# Fitting a nanobody to a Burkholderia acyl carrier protein

A methionine, with its long, flexible, sulfur-containing side chain, sits on a helix in the binding site of this target, an acyl carrier protein from Burkholderia. The binder is a 126-residue nanobody with three binding loops, CDR1 to CDR3. Structures and outcomes here are computed rather than measured, with each effect drawn from a comparison of modelled interfaces.

Target sequence: MEIEKSIAEFLKRNSGSDEIISADDVFRSGLVNSLFAMQIVMFVQREFEIVISDADLTIDNFKNFEAIVDLVRRKRGGRVVTA

Starting nanobody: QVQLQESGGGLVAAGGSLRLSCAASGNSFRILLAGWYRQAPGKERELVASIFGADETEYADSVKGRFTISRDNAKNTVYLAMASLKPEDTAVYYCAALLRRTSYSSSDGSGAYQYWGQGTQVTVSS

This is the structural model for those sequences.
Amino acid sequence: MEIEKSIAEFLKRNSGSDEIISADDVFRSGLVNSLFAMQIVMFVQREFEIVISDADLTIDNFKNFEAIVDLVRRKRGGRVVTA
Amino acid sequence: QVQLQESGGGLVAAGGSLRLSCAASGNSFRILLAGWYRQAPGKERELVASIFGADETEYADSVKGRFTISRDNAKNTVYLAMASLKPEDTAVYYCAALLRRTSYSSSDGSGAYQYWGQGTQVTVSS
Repeated sequence: MEIEKSIAEFLKRNSGSDEIISADDVFRSGLVNSLFAMQIVMFVQREFEIVISDADLTIDNFKNFEAIVDLVRRKRGGRVVTA
Repeated sequence: QVQLQESGGGLVAAGGSLRLSCAASGNSFRILLAGWYRQAPGKERELVASIFGADETEYADSVKGRFTISRDNAKNTVYLAMASLKPEDTAVYYCAALLRRTSYSSSDGSGAYQYWGQGTQVTVSS
């Protein structure tokens, strides 16, 4: 599973905007809010079989596409990963 | 079985204060993140304030400095303290939260779900 591709497709589908991928800070742009963050958490936990903790739930981790990808990579790399 | 229940709405004069509460039923859940939303007649629902699991907060520009979101995990409750209320704050206020069962530790990560409250009316007169 390509993490970047899967997250990009989800964000585009659920935001209705292709621009969400290139935005520097989607919260300040109005593209991401707490409701969308909830959907992102549910999606990544299910899709990549990871657990998002309270400490992971920061604005910086969800502010843009690259941050979300990096978070997922860290959570998979921070667990016993057998690729 | 899990429900979010808003309370604390009502009629208040401009310049006044209200404190909204949003309580999760049952004590088997932890709030991971939450938000307050509002919808005025004829308008789209808009985000008012968010609180994340690390206690970071965001606010709509229109309420920044006047409203404060907070939470009490022991009571499974999220609050919105509203001060310096204006007639344009009149709306139905909704709470939404992502809840995880405290006894749930599934490896598939499916133990967290989004819930909405029923809404509470805030009316600011003047």

Numbering runs sequentially along each chain and follows no antibody scheme. The starting nanobody serves as the initial running best.

## A54M

What happens when the binder's A54, in CDR2, grows into methionine?

Result: Predicted binding is about the same. Alanine forms backbone-to-backbone hydrogen bonds with target D54 and L57, whereas methionine rests against target D54 and A55. The trade appears even, and the running best stands.

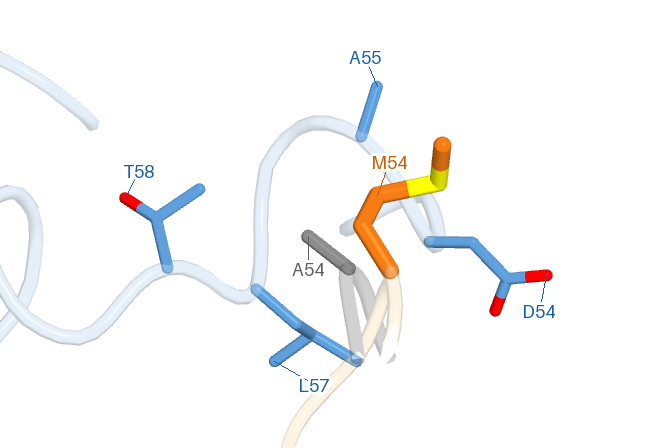
A54M near target D54, A55, L57 and T58, with the old side chain gray, the new one orange and the target blue. The close-ups each come from a single predicted structure, whose polar contacts are dashed; only those that persist from model to model count as bonds in the text.

## L33G and G35K

How does CDR1 respond to glycine for L33 and lysine for G35?

Result: This is a far poorer predicted binder. Binder L33 lies against target S34, M38 (the helix methionine) and L57, while G35 only grazes S34 and M38. After the replacements, the nanobody cannot be placed reliably. Lost hydrophobic packing, a crowded lysine or both could be responsible.

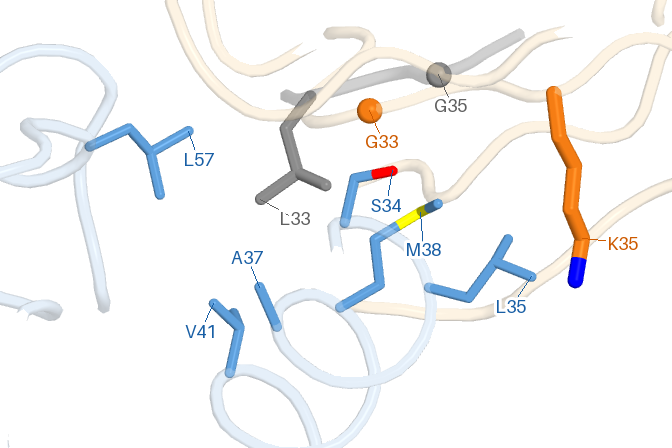
L33G and G35K beside target S34, L35, A37, M38, V41 and L57.

## L32N and F52E

What if the binder takes asparagine for L32 in CDR1 and glutamate for F52 in CDR2?

Result: The pair makes a much poorer predicted binder. L32 only brushes target D54 and L57, but F52 nestles against the hydrophobic F27, A37 and I59. The new design has no dependable binding arrangement. A charge may suit that patch badly, though the two effects cannot be separated.

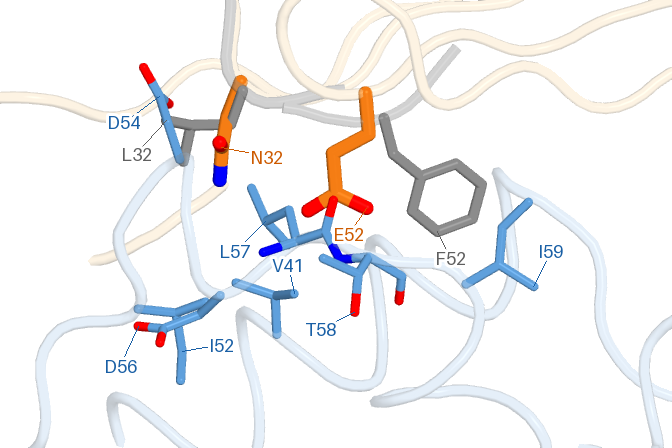
L32N and F52E, overlaid on the earlier design's pose, near target V41, I52, D54, L57 and I59.

## G109N and Y113R

Do asparagine for G109 and arginine for Y113, both in the binder's CDR3, make a difference?

Result: The design is a comparable predicted binder. G109 skims target Q45, and asparagine finds no lasting contact. Arginine, like the tyrosine before it, just reaches target M42. Although binder G53 gains a backbone hydrogen bond with target L57, the running best stays.

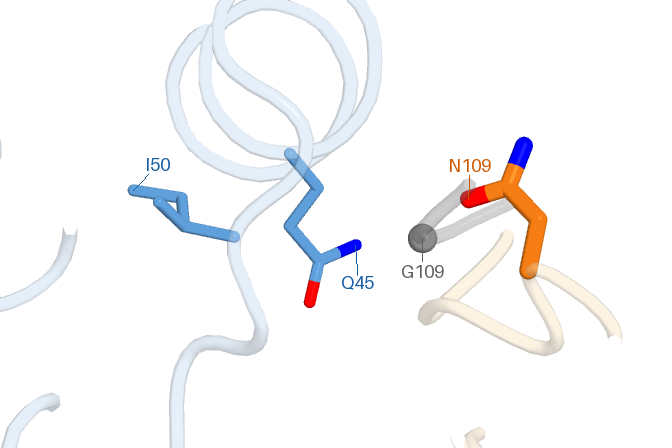
G109N with target Q45 and I50.

## F52D

How does aspartate fare in place of the binder's F52?

Result: A far poorer predicted binder emerges. The ring's contacts with target F27, A37 and I59 give way to an uncertain complex. Aspartate is short and charged, so it probably neither covers this oily patch nor tolerates being shielded from water.

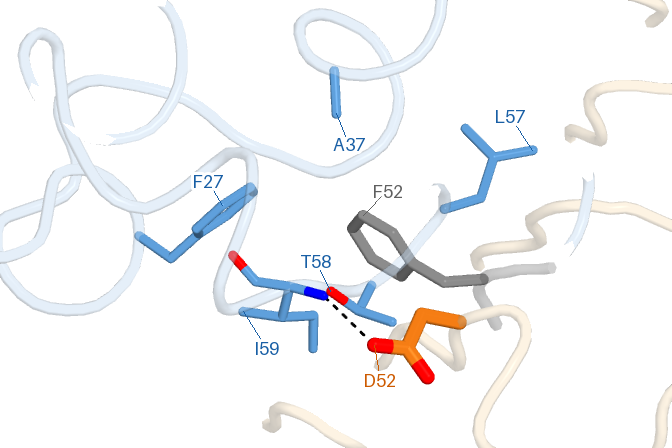
F52D facing target F27, A37, L57, T58 and I59.

## F52Y

What about tyrosine, which adds a hydroxyl to the binder's F52 ring?

Result: It is neither a better nor a poorer predicted binder. Tyrosine keeps target F27 and I59 and exchanges A37 for S34, while binder G53 picks up a backbone hydrogen bond with target L57. The ring seems to do much the same job, and phenylalanine remains.

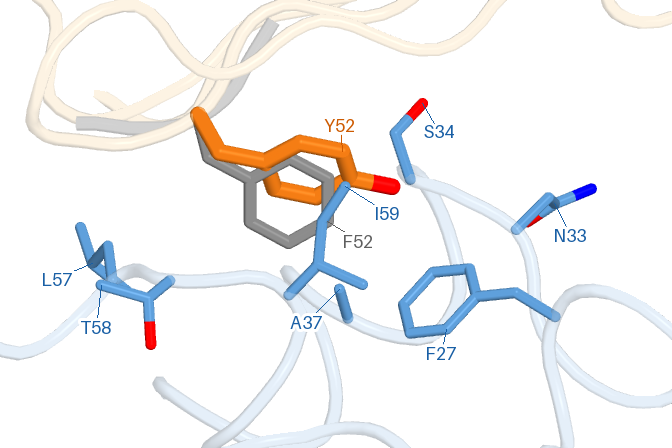
F52Y among target residues including F27, S34, A37 and I59.

## L98I

What follows when the binder's L98, in CDR3, becomes its isomer isoleucine?

Result: The nanobody becomes a far poorer predicted binder. Leucine fits against M38, V41 and M42 on the target helix, but isoleucine yields no trustworthy placement. Both are hydrophobic, so shape is the likely cause: isoleucine branches closer to the backbone and may not fit the same space.

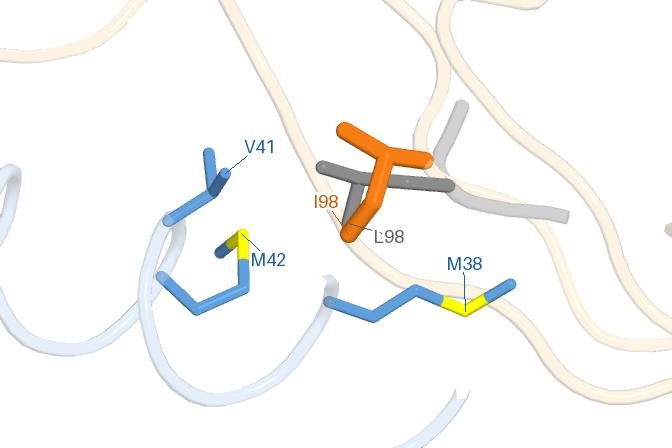
L98I opposite target M38, V41 and M42.

## F52V

What does valine do at the binder's position 52?

Result: This design is a poorer predicted binder. Valine holds on to target I59 but loses F27 and A37, presumably because it is too short to span the patch. A new salt bridge between binder R100 and target D54 does not make up the difference.

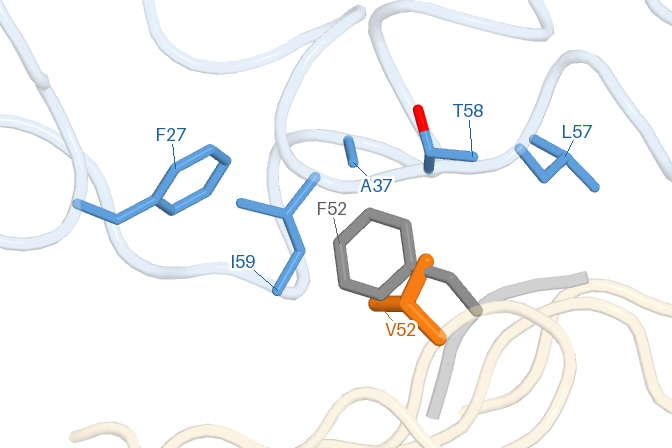
F52V with target F27, A37, L57, T58 and I59.

## L33H

How does histidine compare with the binder's L33 in CDR1?

Result: Histidine gives a much poorer predicted binder. Leucine's fit against target S34, M38 and L57 is replaced by no clear docking position. A flat, polar ring probably matches this largely hydrophobic surface badly.

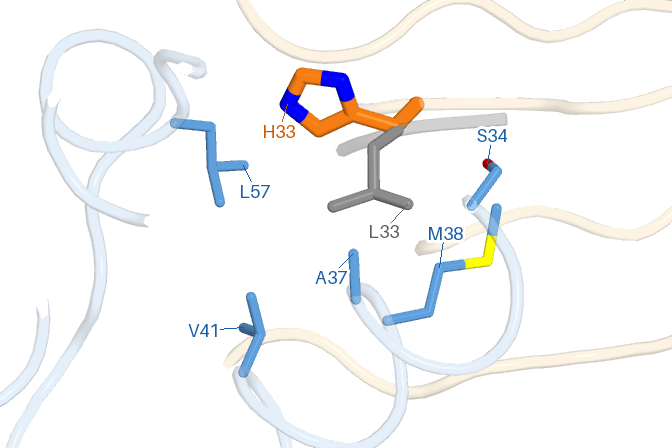
L33H near target S34, A37, M38, V41 and L57.

## F52L and S107R

What comes of leucine for the binder's F52, together with arginine for S107 in CDR3?

Result: Predicted binding hardly moves. Leucine gives up the ring's contacts and only grazes target L57 and T58, while neither residue at 107 engages the target steadily. The contacts do not explain why so little is lost. Neither replacement is carried forward.

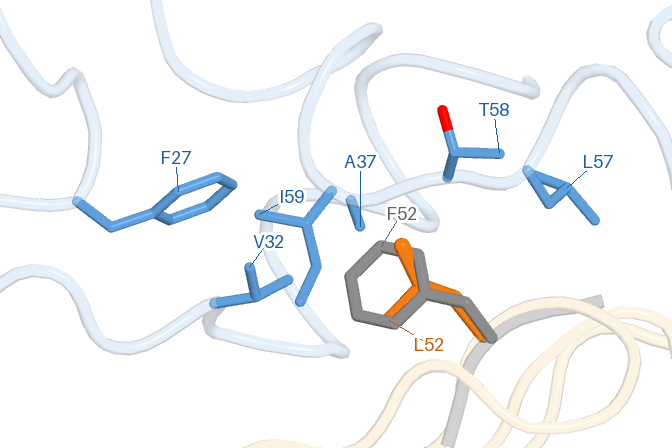
F52L beside target residues including F27, A37, L57, T58 and I59.

## R100D

What happens when the binder's R100, in CDR3, reverses its charge?

Result: The reversal produces a poorer predicted binder. Arginine hydrogen-bonds to target Q45 and the backbone of I52, while aspartate makes no stable contact. It is shorter and cannot donate those bonds, which may explain the decline. Elsewhere, binder L32 gains contact with target D54, and binder E58 loses target I59.

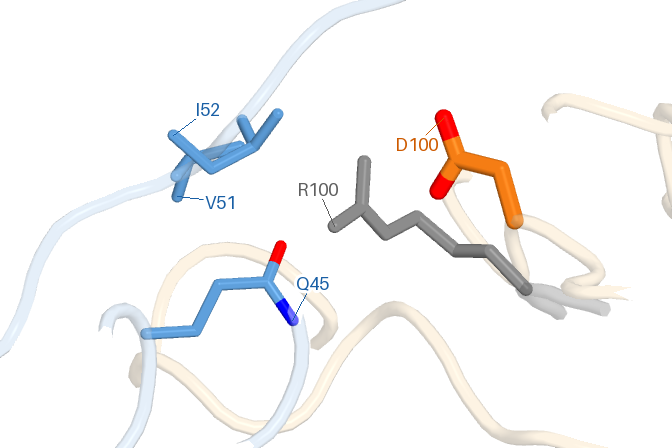
R100D near target Q45, V51 and I52.

## F52G

How does the binder behave with glycine, which has no side chain, at position 52?

Result: It is a far poorer predicted binder. With the ring gone from target F27, A37 and I59, the complex has no well-defined arrangement. An empty space and a looser CDR2 could both contribute.

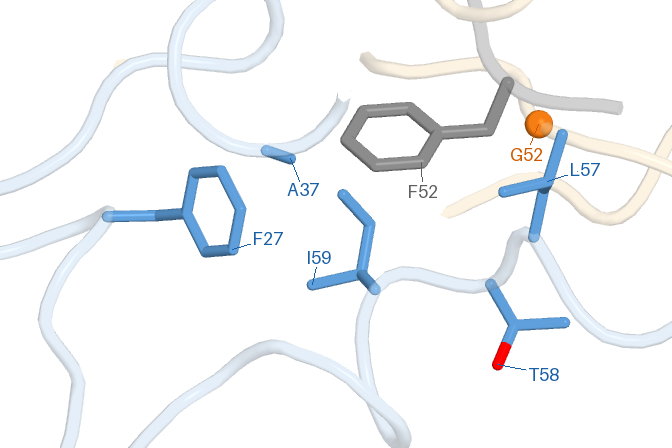
F52G alongside target F27, A37, L57, T58 and I59.

## G109L and S110R

What do leucine for G109 and arginine for S110 do in the binder's CDR3?

Result: Together they make a better predicted binder, which becomes the running best. Before, G109 only skims target Q45 and S110 has no steady partner. Now L109 meets target V51, while R110 lies along target E49, I50 and V51 and hydrogen-bonds to Q45 through its own backbone. The longer side chains seem to extend the interface onto this target loop, though this design cannot divide the credit.

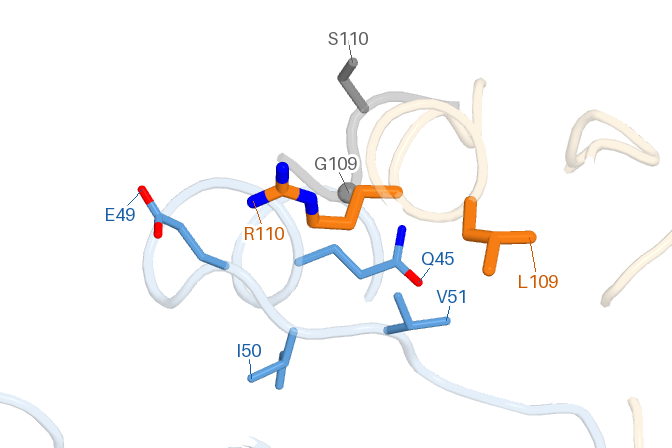
G109L and S110R with target Q45, E49, I50 and V51.

## R110N

With L109 in place, what if the binder's R110 becomes asparagine?

Result: Asparagine leaves a poorer predicted binder. The Q45 hydrogen bond and the packing along the target loop fade to light touches on Q45, R46 and V51. Binder A54 also loses its backbone bond with target L57. Arginine stays, and its length or its charge near target E49 probably contributes.

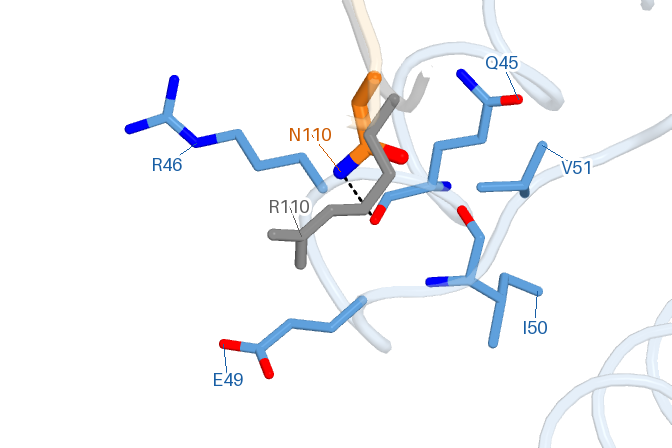
R110N beside target Q45, R46, E49, I50 and V51.

## D55G and E56D

How do glycine for D55 and aspartate for E56 affect the binder's CDR2?

Result: The design is a better predicted binder and takes over as the running best. Position 55 has no steady target contact either way. D56, like E56, leans on target T58 and I59 and hydrogen-bonds to the I59 backbone. Nearby, binder F52 gains target T58, and binder G53 forms a backbone bond with target L57. The loop may settle more easily, or one less negative charge may help near acidic target residues, but neither replacement is tested alone.

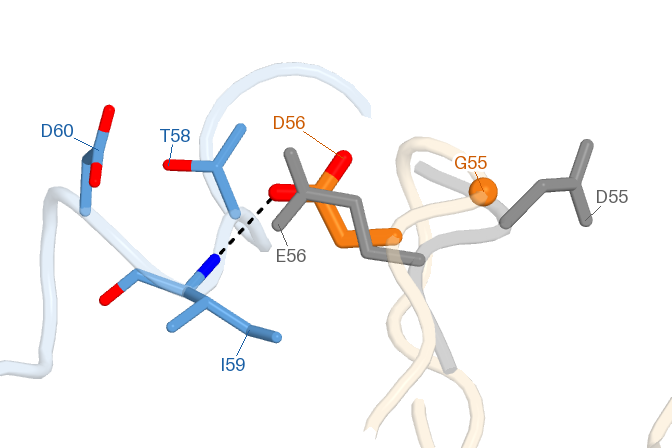
D55G and E56D near target T58, I59 and D60.

## L33I

What happens when the binder's L33, in CDR1, becomes isoleucine?

Result: Isoleucine gives a better predicted binder and the new running best. In the preceding best, leucine contacts target A37 and M38; isoleucine keeps these and also reaches L57. Binder F52 trades target T58 for S34, and binder G53 loses its bond with target L57. Binder E58 gains a hydrogen bond to the target's S34 backbone, and binder Q114 gains one to target Q39. Isoleucine's branching seems to suit this spot, unlike position 98.

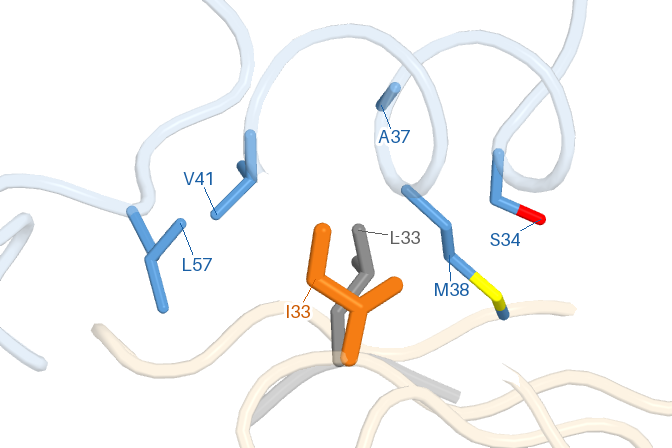
L33I among target S34, A37, M38, V41 and L57.

## What this target wants

The overall best carries L33I, D55G, E56D, G109L and S110R. It is a far better predicted binder than the start, and its interface is modelled with confidence.

Final nanobody: QVQLQESGGGLVAAGGSLRLSCAASGNSFRILIAGWYRQAPGKERELVASIFGAGDTEYADSVKGRFTISRDNAKNTVYLAMASLKPEDTAVYYCAALLRRTSYSSSDLRGAYQYWGQGTQVTVSS

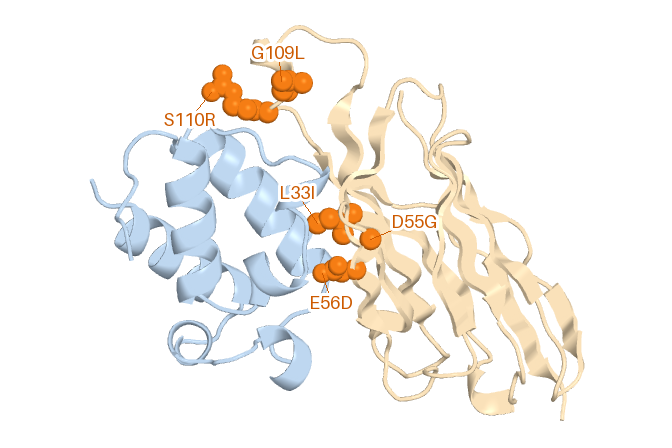
The whole final complex, with the target pale blue, the binder pale orange and the side chains that differ from the start as orange spheres.

The predictions favor carefully shaped hydrophobic side chains around target M38: isoleucine at binder position 33, which also meets target A37 and L57, and leucine at 98, against target V41 and M42. At binder position 52, phenylalanine or tyrosine covers target F27 and I59. Leucine is tolerated there too, at least alongside S107R.

Around this core, they favor arginine at binder position 100, bonding to the target's I52 backbone, and L109 with R110 along the target loop from E49 to V51. In CDR2, they favor G55 and D56 as a pair. Binder R30 forms a salt bridge with target D54, and framework residues Y37 and W116 contact target L35, but none of these is varied.

In the binder, the predictions argue against histidine at 33, the L33G and G35K pair, small or acidic residues at 52, isoleucine at 98, aspartate at 100 and asparagine at 110.